Fitting a minibinder to the UPF0434 protein CMH98_17060

The binder covers a largely nonpolar surface of CMH98_17060, a UPF0434 protein from Gammaproteobacteria. This surface joins a helix near the N terminus, the loop that follows it, and a later loop with acidic residues toward either end.

Target sequence: MDKQLLSMLVCPLCKGKLKLDNEAGELLCTFDGLAYPLQDGVPVMLESEARRMSEEEKLAKAEQSAKPAASRD

Starting binder, a helical chain of 81 residues: SSMKEFLRINFPSLSEEQRKIAERLIDENAHLADDPSISPSEIFKIMVEEAKKVVPEEEAKMIAMAVAATLVNARKAKANS

Co-folded model of the target and the binder:
């Protein structure tokens, strides 16, 4: 999944941006602590199918995004 | 329909024109949601070919991903019920 495709998706709960974890095959919502799976490269945006992130994982992944590459200018 | 609502909720950055193309492809290919023998990656590839008929390839990939996600998620929602 490339950046353009990722940028068009939002978390269905909070409408926030998602972070791609290619290694895990997941789209992460660090606000809601949900990891949405990719099925064969296609996102599954169902809360019932999402893995719940631990608080430790949420903080670790949020720190990776603490300095977004494209802040508002 | 629930598929068109999914598209609107999860892909809000699509233009009105892109959304209408996506909705048309969803309607024309809704049967793919009921066919588990076709993988999600194959659904995406099929939708790229269909979208390329009306828009350039980069835009076609955006529309195709939105359509494929909609169909795959409808398949998953049905399997969970």
């Amino acid at each position: 999944m490339d950046k353009q495709l990722l940028s068009m998706l939002v978390c269905p709960l909070c409408k926030g941006k998602l972070k791609l974890d290619n290694e895990a095959g997941e789209l992460l919502c660090t606000f809601d602590g949900l990891a949405y799976p990719l099925q064969d490269g296609v996102p599954v945006m169902l809360e019932s199918e999402a893995r719940r992130m631990s608080e430790e994982e949420k903080l670790a992944k949020a720190e990776q995004s603490a300095k977004p590459a494209a802040s508002r200018d | 329909s629930s598929m068109k609502e999914f598209l609107r909720i999860n892909f809000p950055s699509l233009s009105e024109e892109q959304r209408k193309i996506a909705e048309r492809l969803i309607d024309e290919n809704a049967h793919l949601a009921d066919d588990p023998s076709i993988s999600p990656s194959e659904i995406f590839k099929i939708m790229v070919e269909e979208a390329k008929k009306v828009v350039p390839e980069e835009e076609a990939k955006m529309i195709a991903m939105a359509v494929a996600a909609t169909l795959v998620n409808a398949r998953k929602a049905k399997a969970n019920s």

The structures and all changes in binding described here come from computation, not from experiment. Each mutant is made from and compared with the parent sequence, meaning the best design up to that point.

The first mutant combines F44Y and M62K, and its predicted affinity is about unchanged. In binder helix 3, Phe44 only grazes target Val42, and Tyr44 is just as marginal against target Leu5. In helix 4, Met62 rests against target Gln4 and Met8, whereas Lys62 meets Leu5 and Met8. Neither edit is kept.

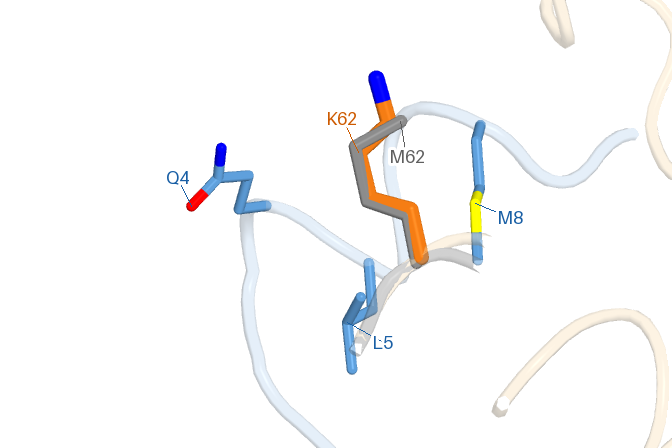
M62K beside target Gln4, Leu5 and Met8, with the old side chain in gray, the new one in orange and target residues in blue. The close-ups each come from a single predicted structure, whose polar contacts are dashed; the text follows the consensus of the predictions, so the two can differ.

M62K alone also leaves predicted affinity about level. Lys62 again lies against target Leu5 and Met8, suggesting that the hydrocarbon part of lysine can stand in for methionine without improving on it. The starting binder remains the parent sequence.

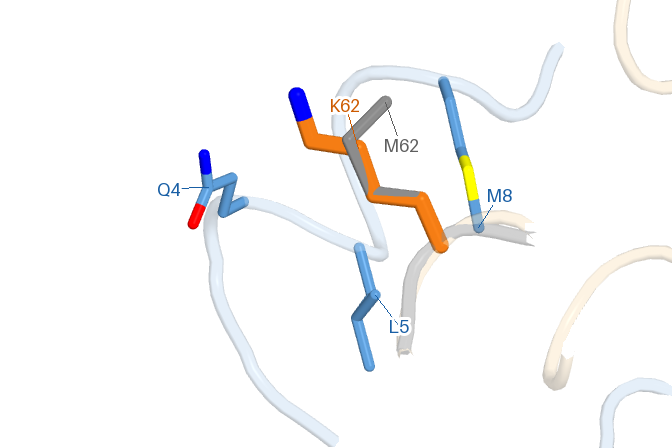
M62K with target Gln4, Leu5 and Met8.

K76L is expected to make little difference. Lys76, late in binder helix 4, contacts target Val44, and leucine preserves this contact while also reaching target Gln39. The positive charge appears dispensable in this setting, but the edit is not adopted.

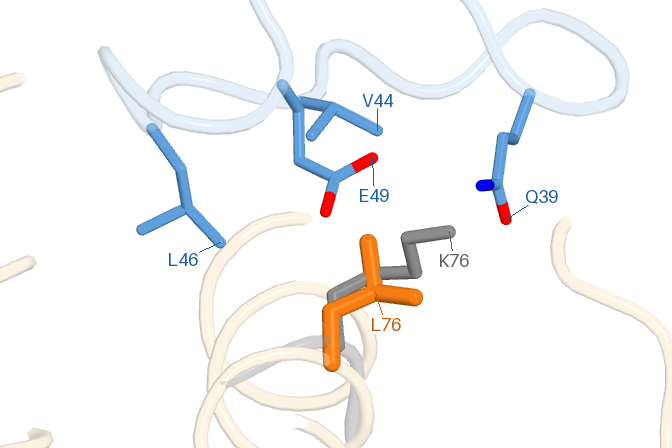
K76L among target Gln39, Val44, Leu46 and Glu49.

With N10F, predicted affinity decreases. Asn10, in binder helix 1, touches target Met45, and its backbone forms a hydrogen bond with the backbone of target Val10. Phenylalanine contacts target Pro12 and Met45, but the hydrogen bond disappears. Binder Ile9 also loses target Pro12, and binder Pro12 loses target Val10. The bulky ring probably holds the backbones apart, and the edit is discarded.

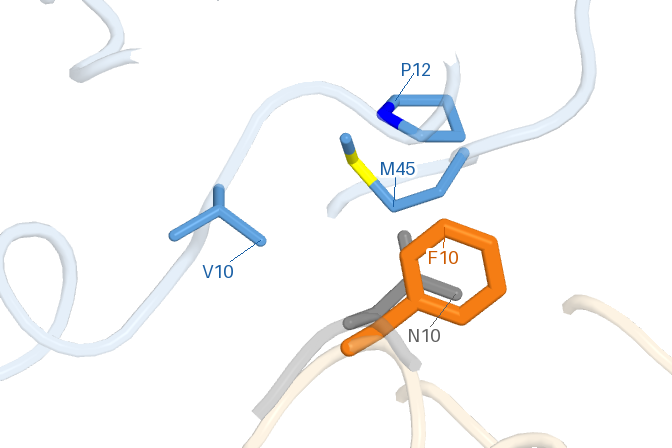
N10F near target Val10, Pro12 and Met45.

Pairing N10M with P40Q is expected to hurt greatly. Like phenylalanine, binder Met10 reaches target Pro12 and Met45, while the backbone hydrogen bond and the contact made by binder Ile9 are lost. In binder helix 3, Pro40 fits against target Gln39, Asp40 and Val42, but glutamine merely brushes Gln39 and Val42. Separate parts of the interface thus loosen together, so the loss cannot be assigned to either edit. Both are dropped.

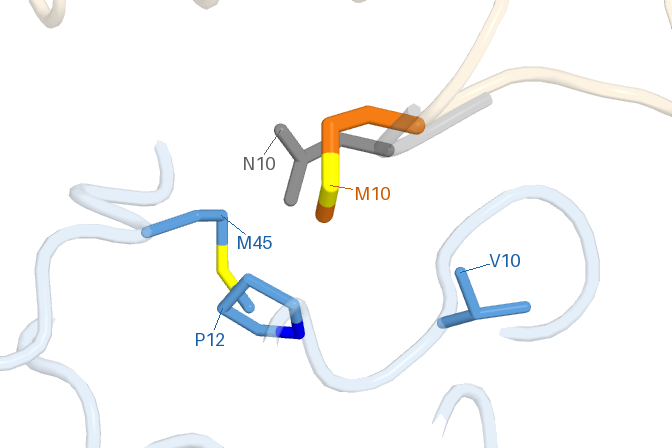
N10M near target Val10, Pro12 and Met45.

R24K has no appreciable effect on predicted affinity. Position 24 lies in binder helix 2, where neither arginine nor lysine makes a lasting contact with the target. The parent sequence stays as it is.

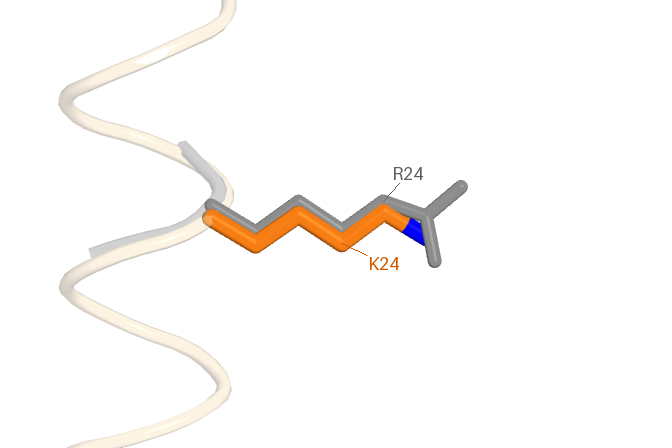
R24K, with no target residue close enough to draw.

With M62I, predicted affinity increases. Ile62 retains the contacts of methionine with target Gln4 and Met8 and adds target Leu5. Isoleucine is branched, nonpolar and less flexible than methionine or lysine, which may let it sit more snugly against this face of the target helix. M62I is carried into the parent sequence.

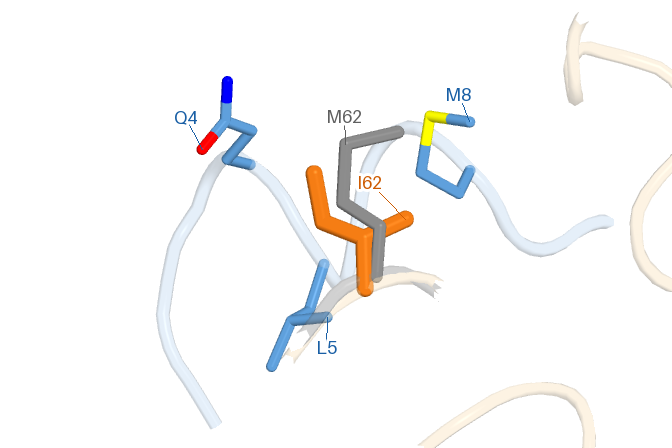
M62I beside target Gln4, Leu5 and Met8.

The mutant carrying N10V and S13L is expected to help binding. Binder Val10 preserves the backbone hydrogen bond to target Val10 and the contact with target Met45. Since asparagine and valine allow this bond while phenylalanine and methionine do not, the site seems to suit a compact side chain. In the following binder loop, Leu13 touches target Met8 as serine does, but offers it more nonpolar surface. Elsewhere, binder Ser39 loses its hydrogen bond to target Asp40. Neither edit is tested alone, so the gain belongs to the pair, and both join M62I in the parent sequence.

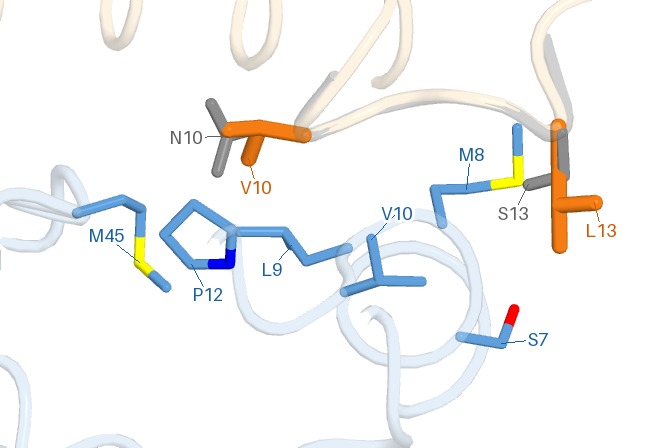
N10V and S13L with target Ser7, Met8, Leu9, Val10, Pro12 and Met45.

When M65R and N73S are made together in helix 4, predicted affinity decreases. Binder Met65 sits among target Leu5, Val42 and Pro43. Arginine gives up Val42 and forms a hydrogen bond to the backbone of target Gly41. Binder Asn73 bonds to the backbone of target Pro43 and Met45 and leans on Val44, whereas the shorter serine keeps only the Met45 bond and touches target Leu46. Binder Pro40 also loses target Asp40. Either edit could be responsible, and neither is retained.

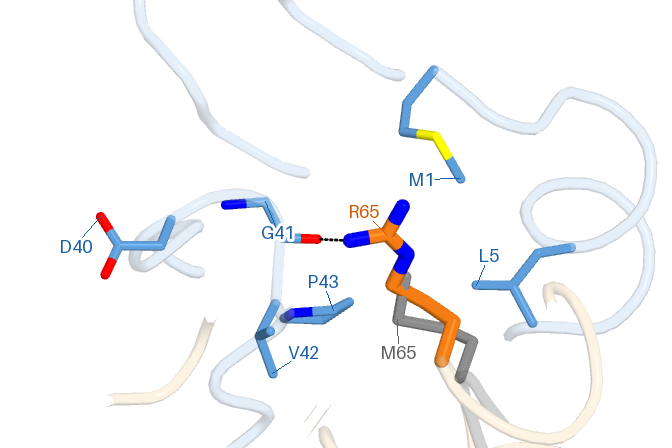
M65R with target Met1, Leu5, Asp40, Gly41, Val42 and Pro43.

N73L is expected to hurt. Leucine is close to asparagine in size, but its side chain cannot form hydrogen bonds. The bonds to target Pro43 and Met45 vanish along with the Val44 contact, leaving a contact with target Leu46. Even this nonpolar loop apparently needs a polar partner for its backbone, and the parent sequence keeps Asn73.

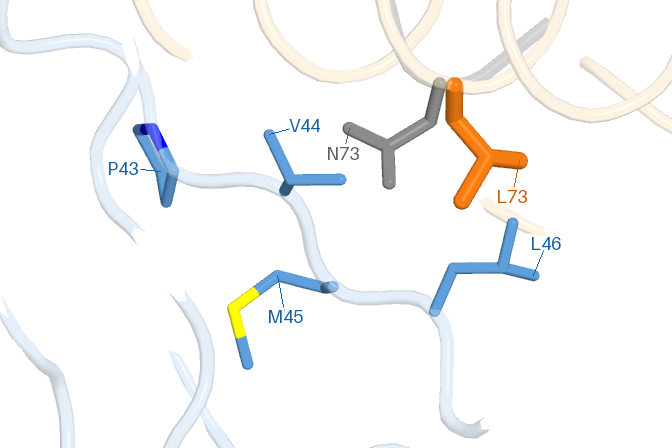
N73L alongside target Pro43, Val44, Met45 and Leu46.

A77T, a turn farther along helix 4, decreases predicted affinity. Alanine and threonine both just skim target Leu46, and binder Asn73 gains a contact with that same residue. These contacts do not explain the loss. The edit is set aside.

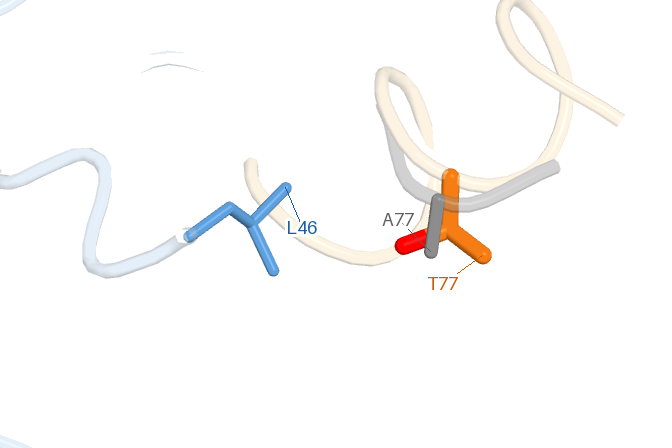
A77T beside target Leu46.

A68W brings a large decrease in predicted affinity. Ala68, in binder helix 4, scarcely reaches target Val42, while tryptophan presses against target Gly41, Val42 and Pro43. Contacts then shift across the interface. Binder Phe11 gains target Leu5 and binder Met65 gains target Asp2, but binder Leu13, Pro40 and Ser41 lose target Met8, Gln39 and Asp40, respectively. The ring probably fits only by displacing the target, so added local contact comes at the cost of the overall fit. Ala68 stays.

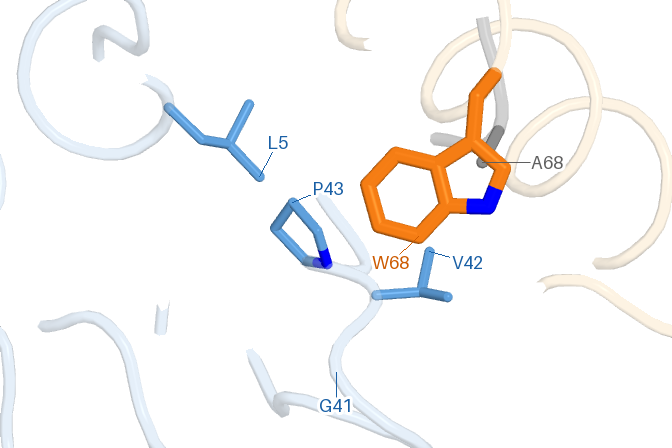
A68W with target Leu5, Gly41, Val42 and Pro43.

For K61R, predicted affinity is essentially the same. Lys61, in binder helix 4, has only a glancing contact with target Leu5, and arginine has no consistent partner. Binder Lys76 loses its contact with target Glu49 at no evident cost. The edit is not carried forward.

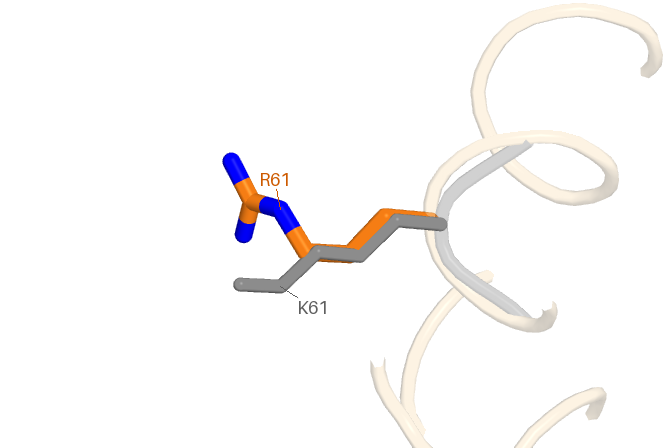
K61R, with no target residue near enough to be shown.

Together, I9L and M65R are expected to hurt severely. Leu9, in binder helix 1, touches target Pro12 as isoleucine does. Arg65 again bonds to the backbone of target Gly41 and keeps Leu5, but now loses both Val42 and Pro43. Binder Pro40 and Ile62 part from target Asp40 and Met8, respectively, although binder Val10 gains target Leu9 and binder Phe11 gains target Leu5. Both mutants containing Arg65 fare worse, which suggests that a charged group suits this nonpolar site poorly, but M65R is never tested alone. The parent sequence is unchanged.

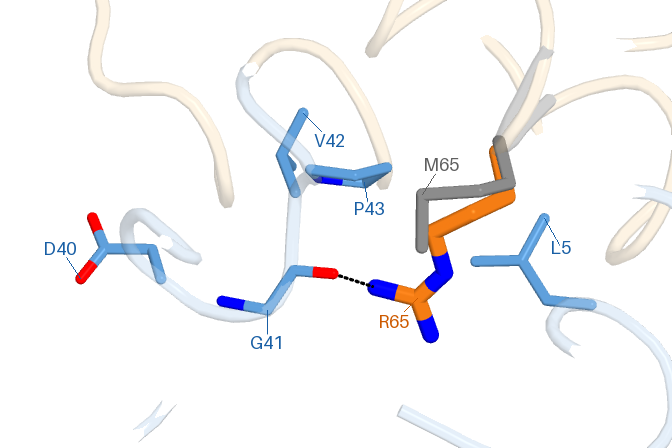
M65R with target Leu5, Asp40, Gly41, Val42 and Pro43.

With F6V, predicted affinity decreases. Phe6 extends from binder helix 1 to target Met45, whereas the shorter valine makes no stable contact. Binder Asn73 also loses its hydrogen bond to target Pro43 and its contact with Val44, so the ring may help hold this target loop in position against helix 4. The edit is discarded.

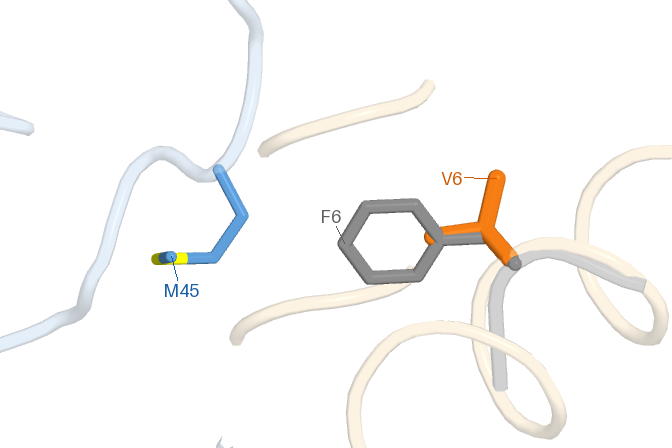
F6V near target Met45.

Combining F6V with A69F leaves predicted affinity about equal to that of the parent sequence. Val6 still falls short of the target. In binder helix 4, however, where Ala69 touches only target Pro43, Phe69 reaches Pro43 and Met45. The contacts of binder Asn73 survive, though binder Met65 loses target Pro43 and binder Lys76 loses target Glu49. Comparison with F6V alone indicates that A69F makes up the deficit, probably by covering Met45 from another helix. With no net gain, the pair is not adopted.

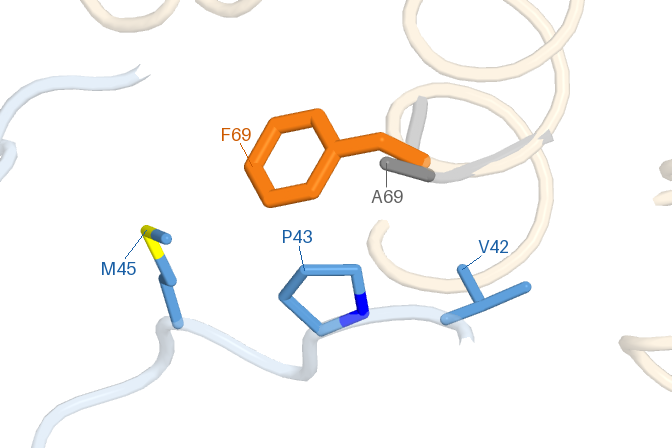
A69F with target Val42, Pro43 and Met45.

The best design overall carries N10V, S13L and M62I. Its predicted affinity is higher than that of the starting binder, and its interface is modelled with confidence.

Final sequence: SSMKEFLRIVFPLLSEEQRKIAERLIDENAHLADDPSISPSEIFKIMVEEAKKVVPEEEAKIIAMAVAATLVNARKAKANS

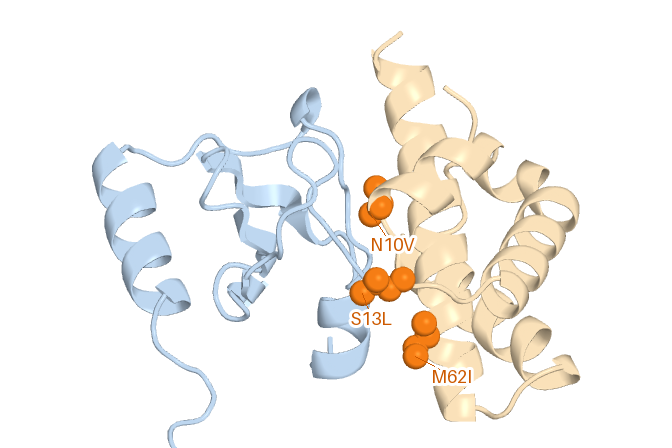
The final complex, with the target in pale blue, the binder in pale orange and the side chains that differ from the start as orange spheres.

Against this target, the predictions favor nonpolar side chains sized to fit their sites. Binder Ile62 covers target Gln4, Leu5 and Met8, while binder Phe11, Leu13 and Leu14 gather around that same Met8. Binder Met65 bridges target Leu5, Val42 and Pro43, with binder Pro40, Ala69 and Val72 lining the target's later loop. Target Met45 is best served by an aromatic neighbor, supplied from binder position 6 or, in its absence, from position 69.

The predictions also favor preserving hydrogen bonds to the target backbone, through a compact residue at binder position 10 and asparagine at 73. Binder positions 24, 44, 61 and 76 tolerate the edits tried. The changes to avoid are a long or bulky side chain at 10, tryptophan at 68, leucine at 73 and threonine at 77, and, on the weaker evidence of paired edits, arginine at 65 and glutamine at 40.